The target is TsaE from Candidatus Berkelbacteria, a protein of the bacterial tRNA-modification machinery, and the chain used here may be one domain of it. The starting design is a 92-residue minibinder that lays a five-stranded face against the target. All structures and binding outcomes in this document are computed; none has been measured.

Target sequence: MATYYPKNALDTKRIARKLWQNIRQAKIVFLSGPLGAGKTFFVKQLGKVLGIKEEIISPSFQLIKVYSIQNTNLRLVHTDLFRLDIKSQNDFLELFEYLGDEKNIVLIEWGEKIANFIKPKMTIEFSGIKKRKIKVKNLTQICKPDGLANLG
Starting binder sequence: MVPYRLESMFFSDSGNTRIYRIRFRFRGDRYALYVMRTVLPDGRIDFTALLVREANGTKIRSQAERINGKLEAENVSDEMKEIINEFFDLLE

Here is the predicted structure of the unmutated complex.
């Protein structure tokens, strides 16, 4: 479990870079937190770390966006469940295609809405409007170097 | 027994739910069946699935489920329902 306090976009990008291997290993990651807390912005910074050419935007009405990760056979799958009313597995059936493919790294904004059906190996919680806070749950940051400690 | 050719089966676990991807061919078309297998508290098993038919760059998606032993599938031939039900039996 790790907690970060990014002060700007560069900090968020640095955090995304540090978390990438954990995210890759988890395969399914919930991004939780209130509207405007930085969930989509984090995905944008991670996309820059991964060399993704497309502009990463909120999935919004299309629900699921798929991006090729440069120099790999992996894909970043980004979805946002905010507007869905989830009562059963049928309400997110389209997501099954992406969850069932080992090449996909799936980031689910508002993923807690399907927590009764899918238990992720990693959750990233976003909070704080003026003092942004990023809290990582369900995984230990295995390859964290001592350099992260000098941020305090 | 409806003839199909299984190509691969993969799964991953998420709590009390296992997610499968089953790839097979049937009458010249490629299919992928994505199954969410859920073990209920009393030990019964429910299935919810997405069937994807891949033909010449086109994907056609159909829903299927087996809840409390009752198979339901939309826009799926009787032969394909039999194939899907056989997969659910294998996964039970």
């Amino acid at each position: 479990m790790a907690t970060y306090y990014p002060k700007n976009a560069l900090d968020t990008k640095r955090i995304a870079r540090k978390l990438w291997q954990n995210i890759r290993q988890a395969k399914i990651v919930f991004l939780s937190g209130p509207l405007g807390a930085g969930k989509t912005f984090f995905v944008k910074q991670l996309g820059k770390v991964l060399g993704i050419k497309e502009e990463i935007i909120s999935p919004s009405f299309q629900l699921i966006k798929v991006y090729s990760i440069q120099n790999t056979n992996l894909r970043l799958v980004h979805t946002d469940l905010f507007r869905l009313d989830i009562k059963s597995q049928n309400d997110f059936l389209e997501l099954f295609e992406y969850l069932g493919d080992e090449k996909n790294i799936v980031l689910i904004e508002w993923g807690e809405k399907i927590a009764n059906f899918i238990k992720p190996k990693m959750t990233i919680e976003f909070s704080g409007i003026k003092k942004r806070k990023i809290k990582v749950k369900n995984l230990t940051q295995i390859c964290k170097p001592d350099g992260l400690a000098n941020l305090g | 027994m409806v003839p199909y050719r299984l190509e691969s089966m993969f799964f991953s676990d998420s709590g009390n739910t296992r997610i499968y991807r089953i790839r097979f061919r049937f009458r010249g078309d490629r299919y992928a069946l994505y199954v969410m297998r859920t073990v209920l508290p009393d030990g019964r098993i429910d299935f919810t699935a997405l069937l994807v038919r891949e033909a010449n760059g086109t994907k056609i998606r159909s829903q299927a489920e087996r809840i409390n032993g009752k198979l339901e599938a939309e826009n799926v031939s009787d032969e394909m329902k039999e194939i899907i039900n056989e997969f659910f039996d294998l996964l039970e």

In the modelled complex, the binder's strands cover helical target residues between Gln89 and Gly100, along with the loop residues Asp101 and Glu102 and the loop around Phe117 to Lys119. In the middle of the binder's face, Met36, Thr48 and Leu50 pack on target residues that include Gln89, Leu93 and Phe96, while Tyr34 lies against Phe96, Glu97 and Gly100. Charged binder residues work around them: Arg21 forms salt bridges with Asp101 and Glu102, and Lys59 and Arg61 both pair with Glu97. On the first two strands, Ser14 and Thr17 hydrogen-bond to the target's backbone at Lys119 and Phe117.

The first mutant carries the edit F10W, on strand 1 of the binder. In the starting design Phe10 has no steady contact with the target. Binding verdict, F10W in the binder: improved, by prediction, and the edit joins the running best. Trp10 now packs on the target's Gly100 and Glu102, and the binder's Arg21 gains a hydrogen bond to the backbone of Gly100. The larger aromatic side chain probably helps by covering surface that Phe10 leaves open.

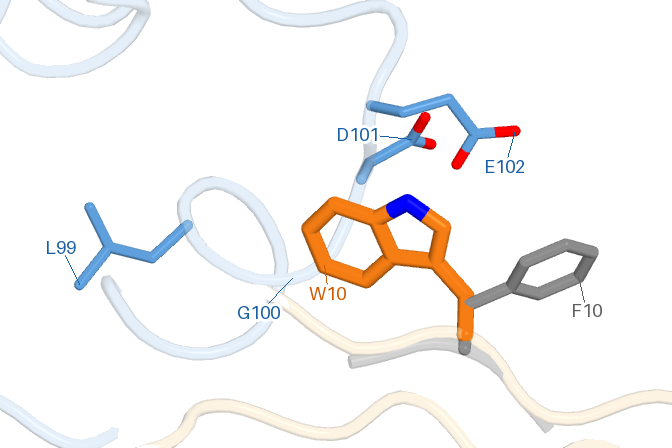
Close-up of F10W, with the old side chain in gray, the new one in orange and target residues Leu99, Gly100, Asp101 and Glu102 in blue. Throughout, dashed lines are the polar contacts of just the one model drawn; only those that persist from model to model count as bonds in the text.

The next mutant adds E65Y on strand 5, where Glu65 hydrogen-bonds to the target's Asn90. The way I see it, E65Y is a non-event for binding, as far as the model can tell, and the running best keeps Glu65. Tyr65 only grazes Asn90. The lost hydrogen bond apparently contributes little to the predicted affinity.

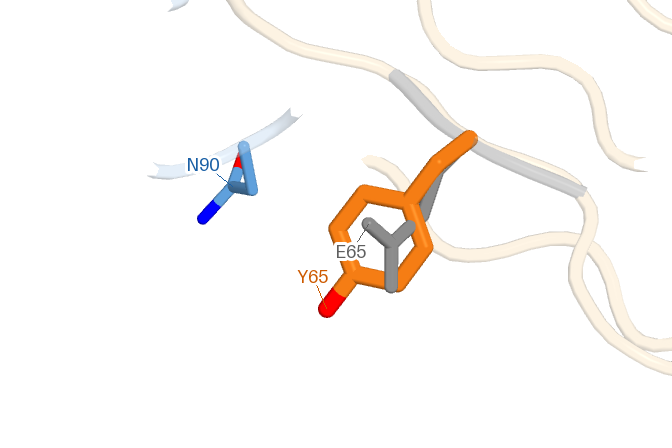
Close-up of E65Y near target residue Asn90, with the old binder laid onto the new pose.

L50F is tried on strand 4, where Leu50 packs on the target's Leu93 and Phe96. If the binder takes on L50F, its engagement with the target will likely be badly impaired, and the running best retains Leu50. The model no longer settles on a trustworthy arrangement, so there are no new contacts to interpret. One possible reason is that the bulkier ring does not fit the space that leucine fills.

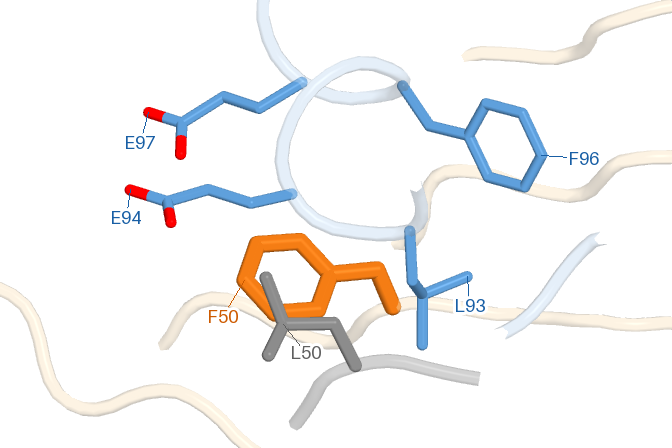
Close-up of L50F, with target residues Leu93, Glu94, Phe96 and Glu97.

Also on strand 4, T48V replaces a threonine that packs on the target's Gln89 and Phe96 and hydrogen-bonds to Gln89. Looked at T48V today. Predicted call: enhances binding, so the running best now holds F10W and T48V. Val48 keeps the packing on both residues and gives up the hydrogen bond. A fully nonpolar side chain probably suits the neighborhood of Phe96 better than one bearing a hydroxyl.

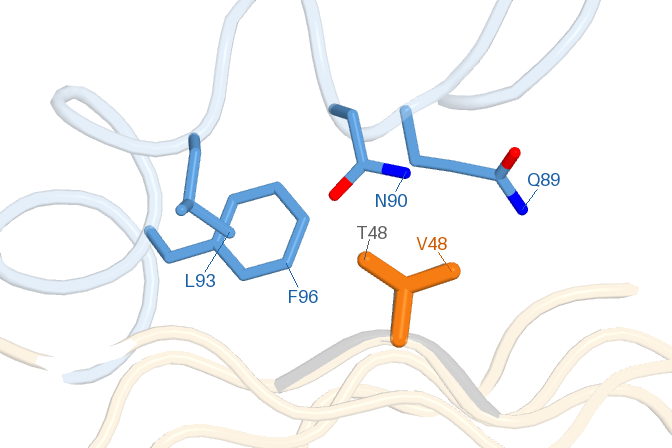
Close-up of T48V, with the old binder laid onto the new pose and target residues Gln89, Asn90, Leu93 and Phe96.

M36F changes the center of strand 3, where Met36 packs on the target's Phe92, Phe96 and Ile118. Central packing residue, M36F in the binder: weakens binding to the target, the model predicts, and Met36 stays. Phe36 still packs on Phe96 and Ile118 and picks up Leu99, but loses Phe92. The aromatic ring may simply match this surface less well than methionine's slim chain.

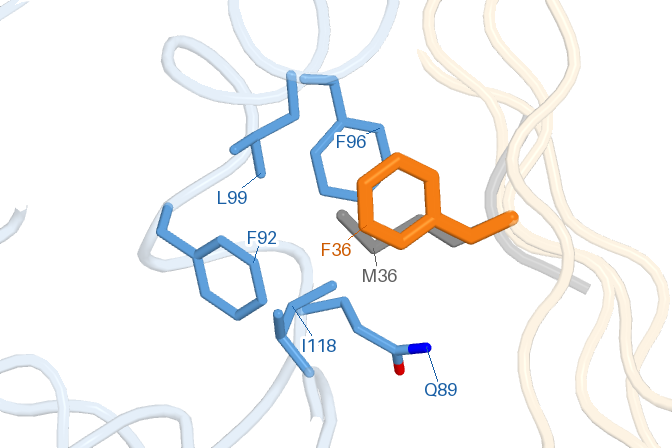
Close-up of M36F, with target residues Gln89, Phe92, Phe96, Leu99 and Ile118.

S14V falls on strand 1, where Ser14 hydrogen-bonds to the backbone of the target's Lys119. Binding verdict, S14V in the binder: worsened, in the model's estimate, and the running best is unchanged. Val14 packs on Ile28 and Ile118, but the hydrogen bond is gone. Nearby, Met9 loses its packing on Ala149, Trp10 its packing on Asp146, and Phe11 a backbone-to-backbone hydrogen bond with Gly147. The added nonpolar contact seems not to repay the lost polar one and the loosened strand.

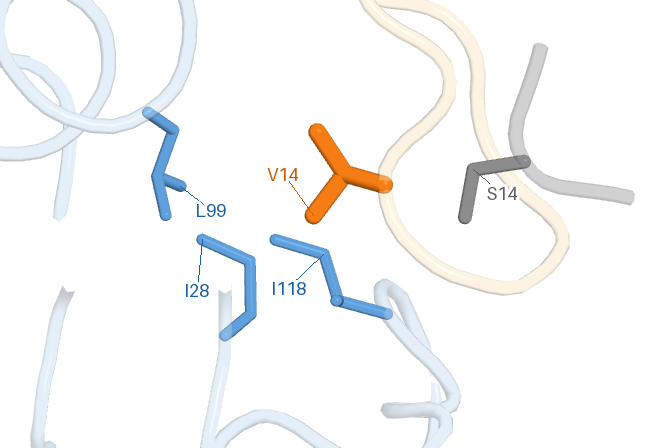
Close-up of S14V, with the old binder laid onto the new pose and target residues Ile28, Leu99 and Ile118.

T17Y is on strand 2, where Thr17 hydrogen-bonds to the backbone of the target's Phe117. The way I see it, T17Y is a non-event for binding in the predictions, and Thr17 remains. Tyr17 makes only slight contact with Phe117. Elsewhere on the binder, Ser14 loses its hydrogen bond to Lys119, Arg21 its salt bridge with Asp101, and Leu50 its packing on Phe96. These losses would suggest a weaker complex, so the contacts do not explain the level result.

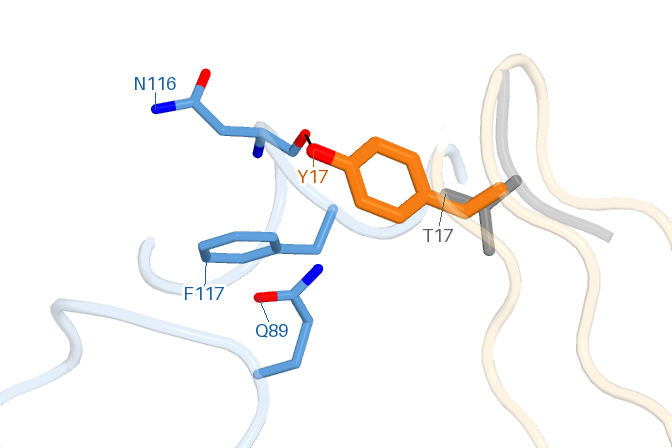
Close-up of T17Y, with target residues Gln89, Asn116 and Phe117.

A second edit at this position, T17V, again removes the hydroxyl that reaches the backbone of Phe117. If the binder takes on T17V, its engagement with the target will likely be preserved, with no gain that would displace the running best. Val17 just brushes Phe117, and Leu50 loses its packing on Phe96. With two quite different replacements giving the same outcome, the Thr17 hydrogen bond appears dispensable in the model.

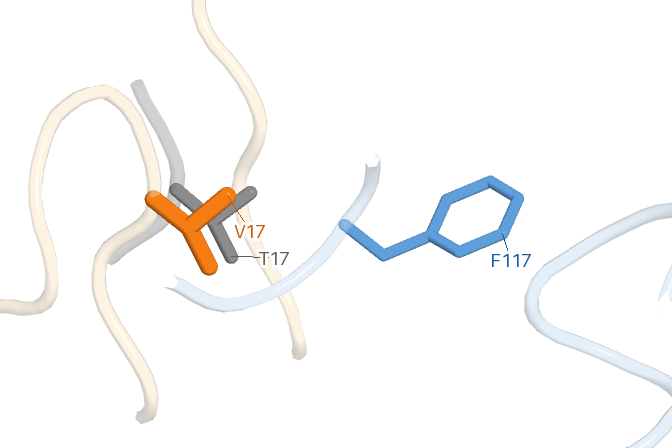
Close-up of T17V beside target residue Phe117.

R21D reverses a charge on strand 2. Arg21 forms salt bridges with the target's Asp101 and Glu102 and hydrogen-bonds to the backbone of Gly100. Looked at R21D today. Predicted call: reduces binding, and by a wide margin, so Arg21 stays. Asp21 has no steady contact with the target. Trp10 shifts from Gly100 toward Leu148, and Met9 loses both its packing on Ala149 and its backbone hydrogen bond there. The likely reason is charge: an acidic side chain placed near two acidic residues should be repelled.

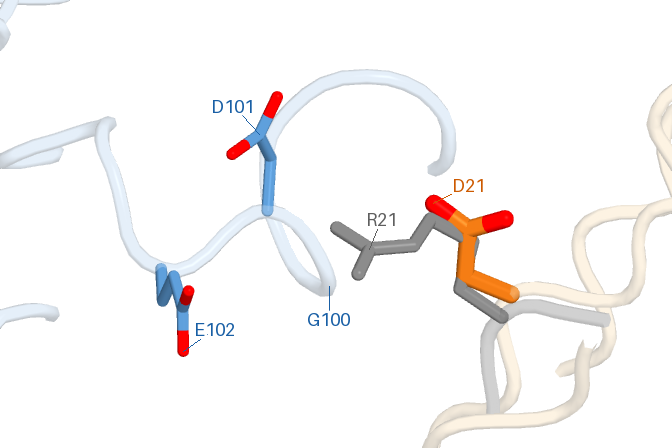
Close-up of R21D, with target residues Gly100, Asp101 and Glu102.

L50M returns to strand 4, where Leu50 packs on the target's Leu93 and Phe96. Strand 4 core, L50M in the binder: expected to weaken binding to the target, and leucine is kept. Met50 holds on to Leu93 but loses Phe96. As with phenylalanine at this position, a side chain of another shape seems to fill the site less well than leucine.

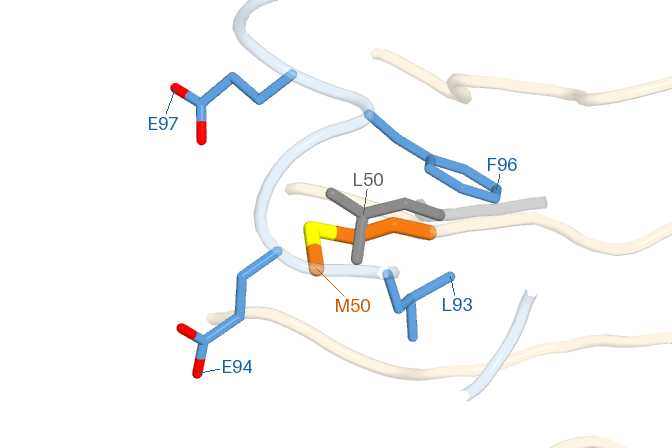
Close-up of L50M, with target residues Leu93, Glu94, Phe96 and Glu97.

G15R is in a binder loop, where Gly15 makes only marginal contact with the target's Lys119. Binding verdict, G15R in the binder: worsened, as modelled, and the running best keeps its glycine. Arg15 hydrogen-bonds to the backbone of Ala115 and packs on Lys119, while Leu50 loses its packing on Phe96. New contacts do not guarantee a gain; here, placing one positive charge beside another may be part of the cost.

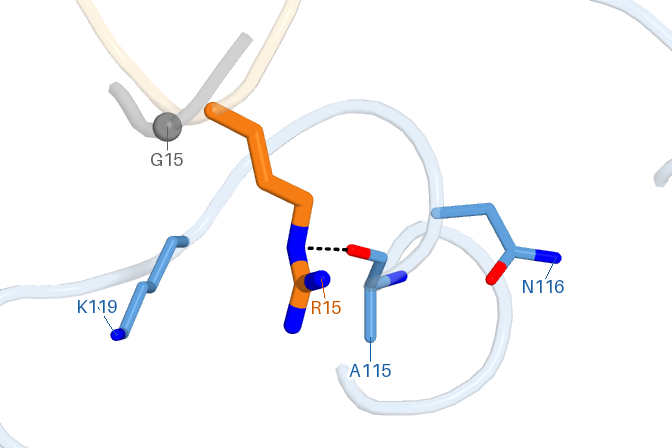
Close-up of G15R, with target residues Ala115, Asn116 and Lys119.

T38H alters strand 3, where Thr38 hydrogen-bonds to the target's Gln89. The way I see it, T38H is a gain for binding, on the model's evidence, and the running best becomes F10W + T48V + T38H. His38 gives up the bond to Gln89 and packs on Phe117 instead. Contact between two aromatic rings is a plausible source of the improvement.

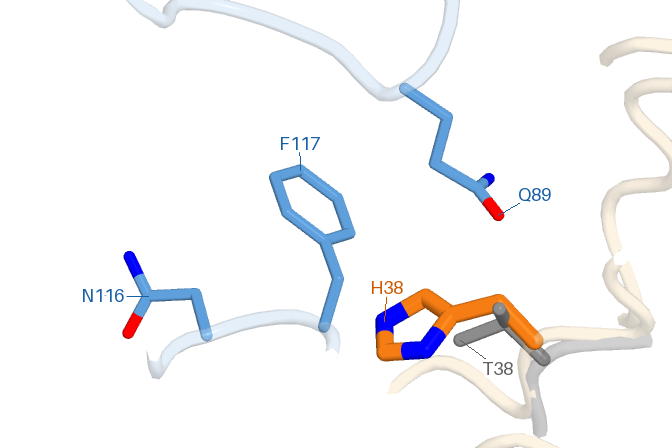
Close-up of T38H, with target residues Gln89, Asn116 and Phe117.

S12M changes strand 1, where Ser12 hydrogen-bonds to the target's Asp146 and packs against it. If the binder takes on S12M, its engagement with the target will likely be enhanced, and the edit is carried forward with the other three. Met12 leaves Asp146 and packs on Lys27 and Ile28, and Trp10 also comes to rest on Lys27. The longer, nonpolar side chain probably buries more surface than serine could.

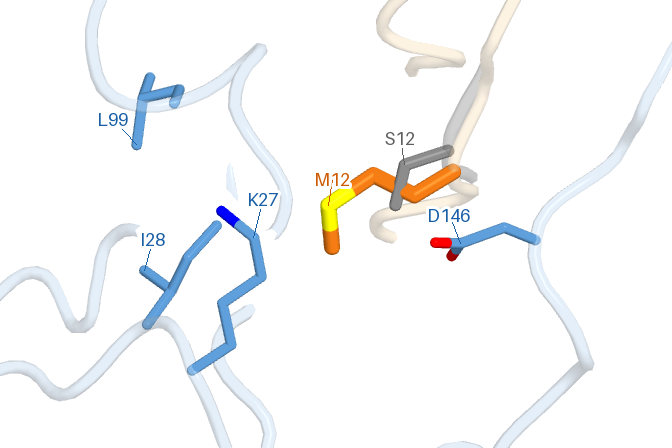
Close-up of S12M, with target residues Lys27, Ile28, Leu99 and Asp146.

M36F is tried again, now in the background of the improved binder, where Met36 still packs on the target's Phe92, Phe96 and Ile118. Looked at M36F today. Predicted call: reduces binding, this time severely, and Met36 stays once more. Phe36 keeps all three contacts and adds Leu99, and Ser14 gains packing on Ile118, yet Trp10 and Met12 both lose Lys27. The contacts at position 36 itself do not account for the drop; the ring's bulk may disturb the neighboring strand.

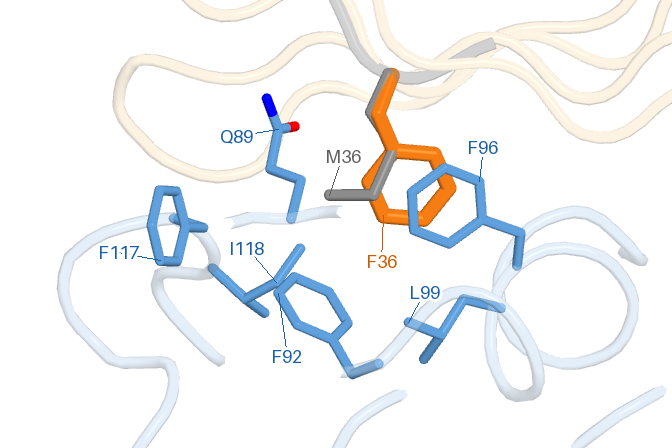
Close-up of M36F in the later background, with target residues Gln89, Phe92, Phe96, Leu99, Phe117 and Ile118.

Y34I is also on strand 3, where Tyr34 packs on the target's Phe96, Glu97 and Gly100. Strand 3 aromatic, Y34I in the binder: predicted to weaken binding to the target greatly, so the tyrosine is retained. Ile34 still meets Phe96 and Glu97 but no longer reaches Gly100. Met36 gains Gln89, whereas Trp10 loses Lys27, His38 loses Phe117 and Leu50 loses Phe96. The smaller side chain, with no aromatic ring, probably leaves part of this surface uncovered.

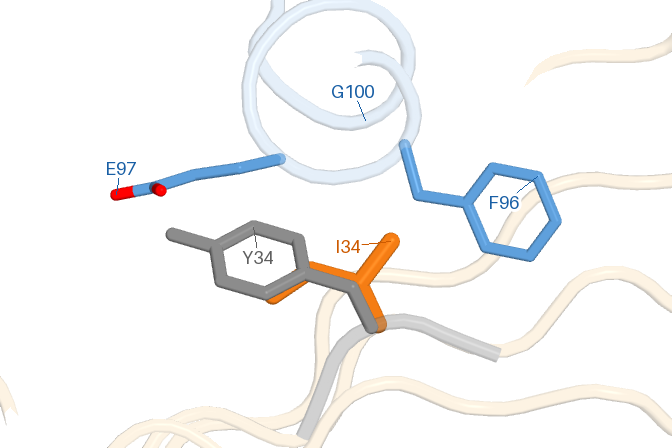
Close-up of Y34I, with target residues Phe96, Glu97 and Gly100.

Y4M lies in a loop of the binder, where Tyr4 has no steady contact with the target. Binding verdict, Y4M in the binder: steady, according to the model, and the running best does not change. Met4 makes no steady contact either, which fits a position that takes little part in the interface.

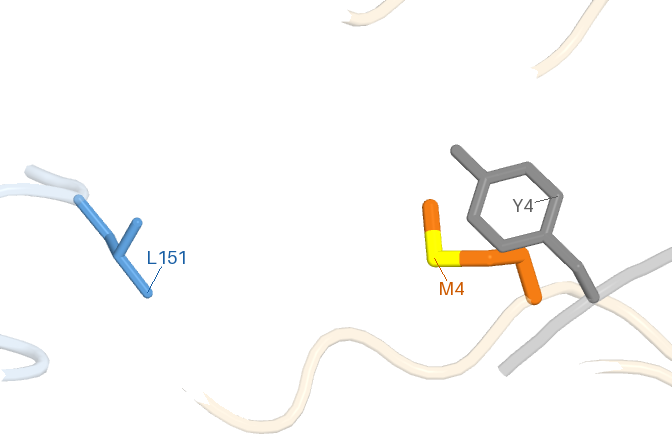
Close-up of Y4M, with target residue Leu151.

W10Y revisits strand 1, where Trp10 packs on the target's Lys27, Gly100 and Glu102. The way I see it, W10Y is a loss for binding, again only by prediction, and tryptophan stays. Tyr10 keeps Gly100 and Glu102 but loses Lys27. Met12 also lets go of Lys27, and Arg21 loses its hydrogen bond to the backbone of Gly100. The smaller ring probably covers less of the target.

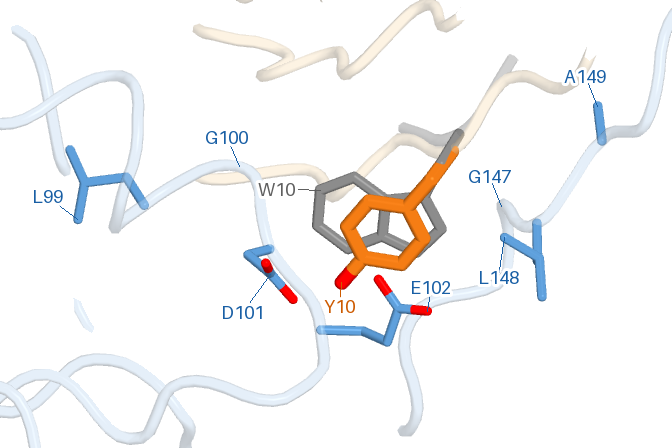
Close-up of W10Y, with target residues Leu99, Gly100, Asp101, Glu102, Gly147, Leu148 and Ala149.

The best design overall is therefore the starting binder with F10W + T48V + T38H + S12M, and its predicted binding is far better than that of the start.

Final binder sequence: MVPYRLESMWFMDSGNTRIYRIRFRFRGDRYALYVMRHVLPDGRIDFVALLVREANGTKIRSQAERINGKLEAENVSDEMKEIINEFFDLLE

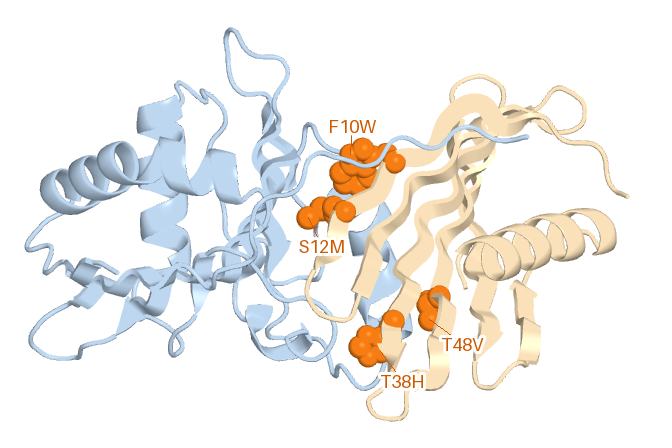
The whole final complex, with the target in pale blue, the binder in pale orange and the side chains that differ from the start shown as orange spheres.

For this target, the predictions favor a binder whose center is nonpolar and closely fitted. Leucine at position 50 and methionine at 36 do better than the alternatives tried, and valine at 48 improves on threonine beside Phe96. Around that center, broad side chains pay: tryptophan at 10 over phenylalanine or tyrosine, tyrosine at 34 over isoleucine, histidine at 38 against Phe117, and methionine at 12 over Lys27 and Ile28. Position 21 needs a positive charge to face Asp101 and Glu102, and an acidic residue there is the thing to avoid. Lys59 and Arg61 appear to play a similar part opposite Glu97, though neither was varied. Serine at 14 is worth keeping for its hydrogen bond to Lys119, but the hydrogen bonds made by Thr17 and Glu65 look expendable. The predictions also warn against enlarging the side chain at 50 or 36, and against adding arginine at 15, close to Lys119. Finally, a new contact is not a gain in itself: several edits add one and are still predicted to bind less well.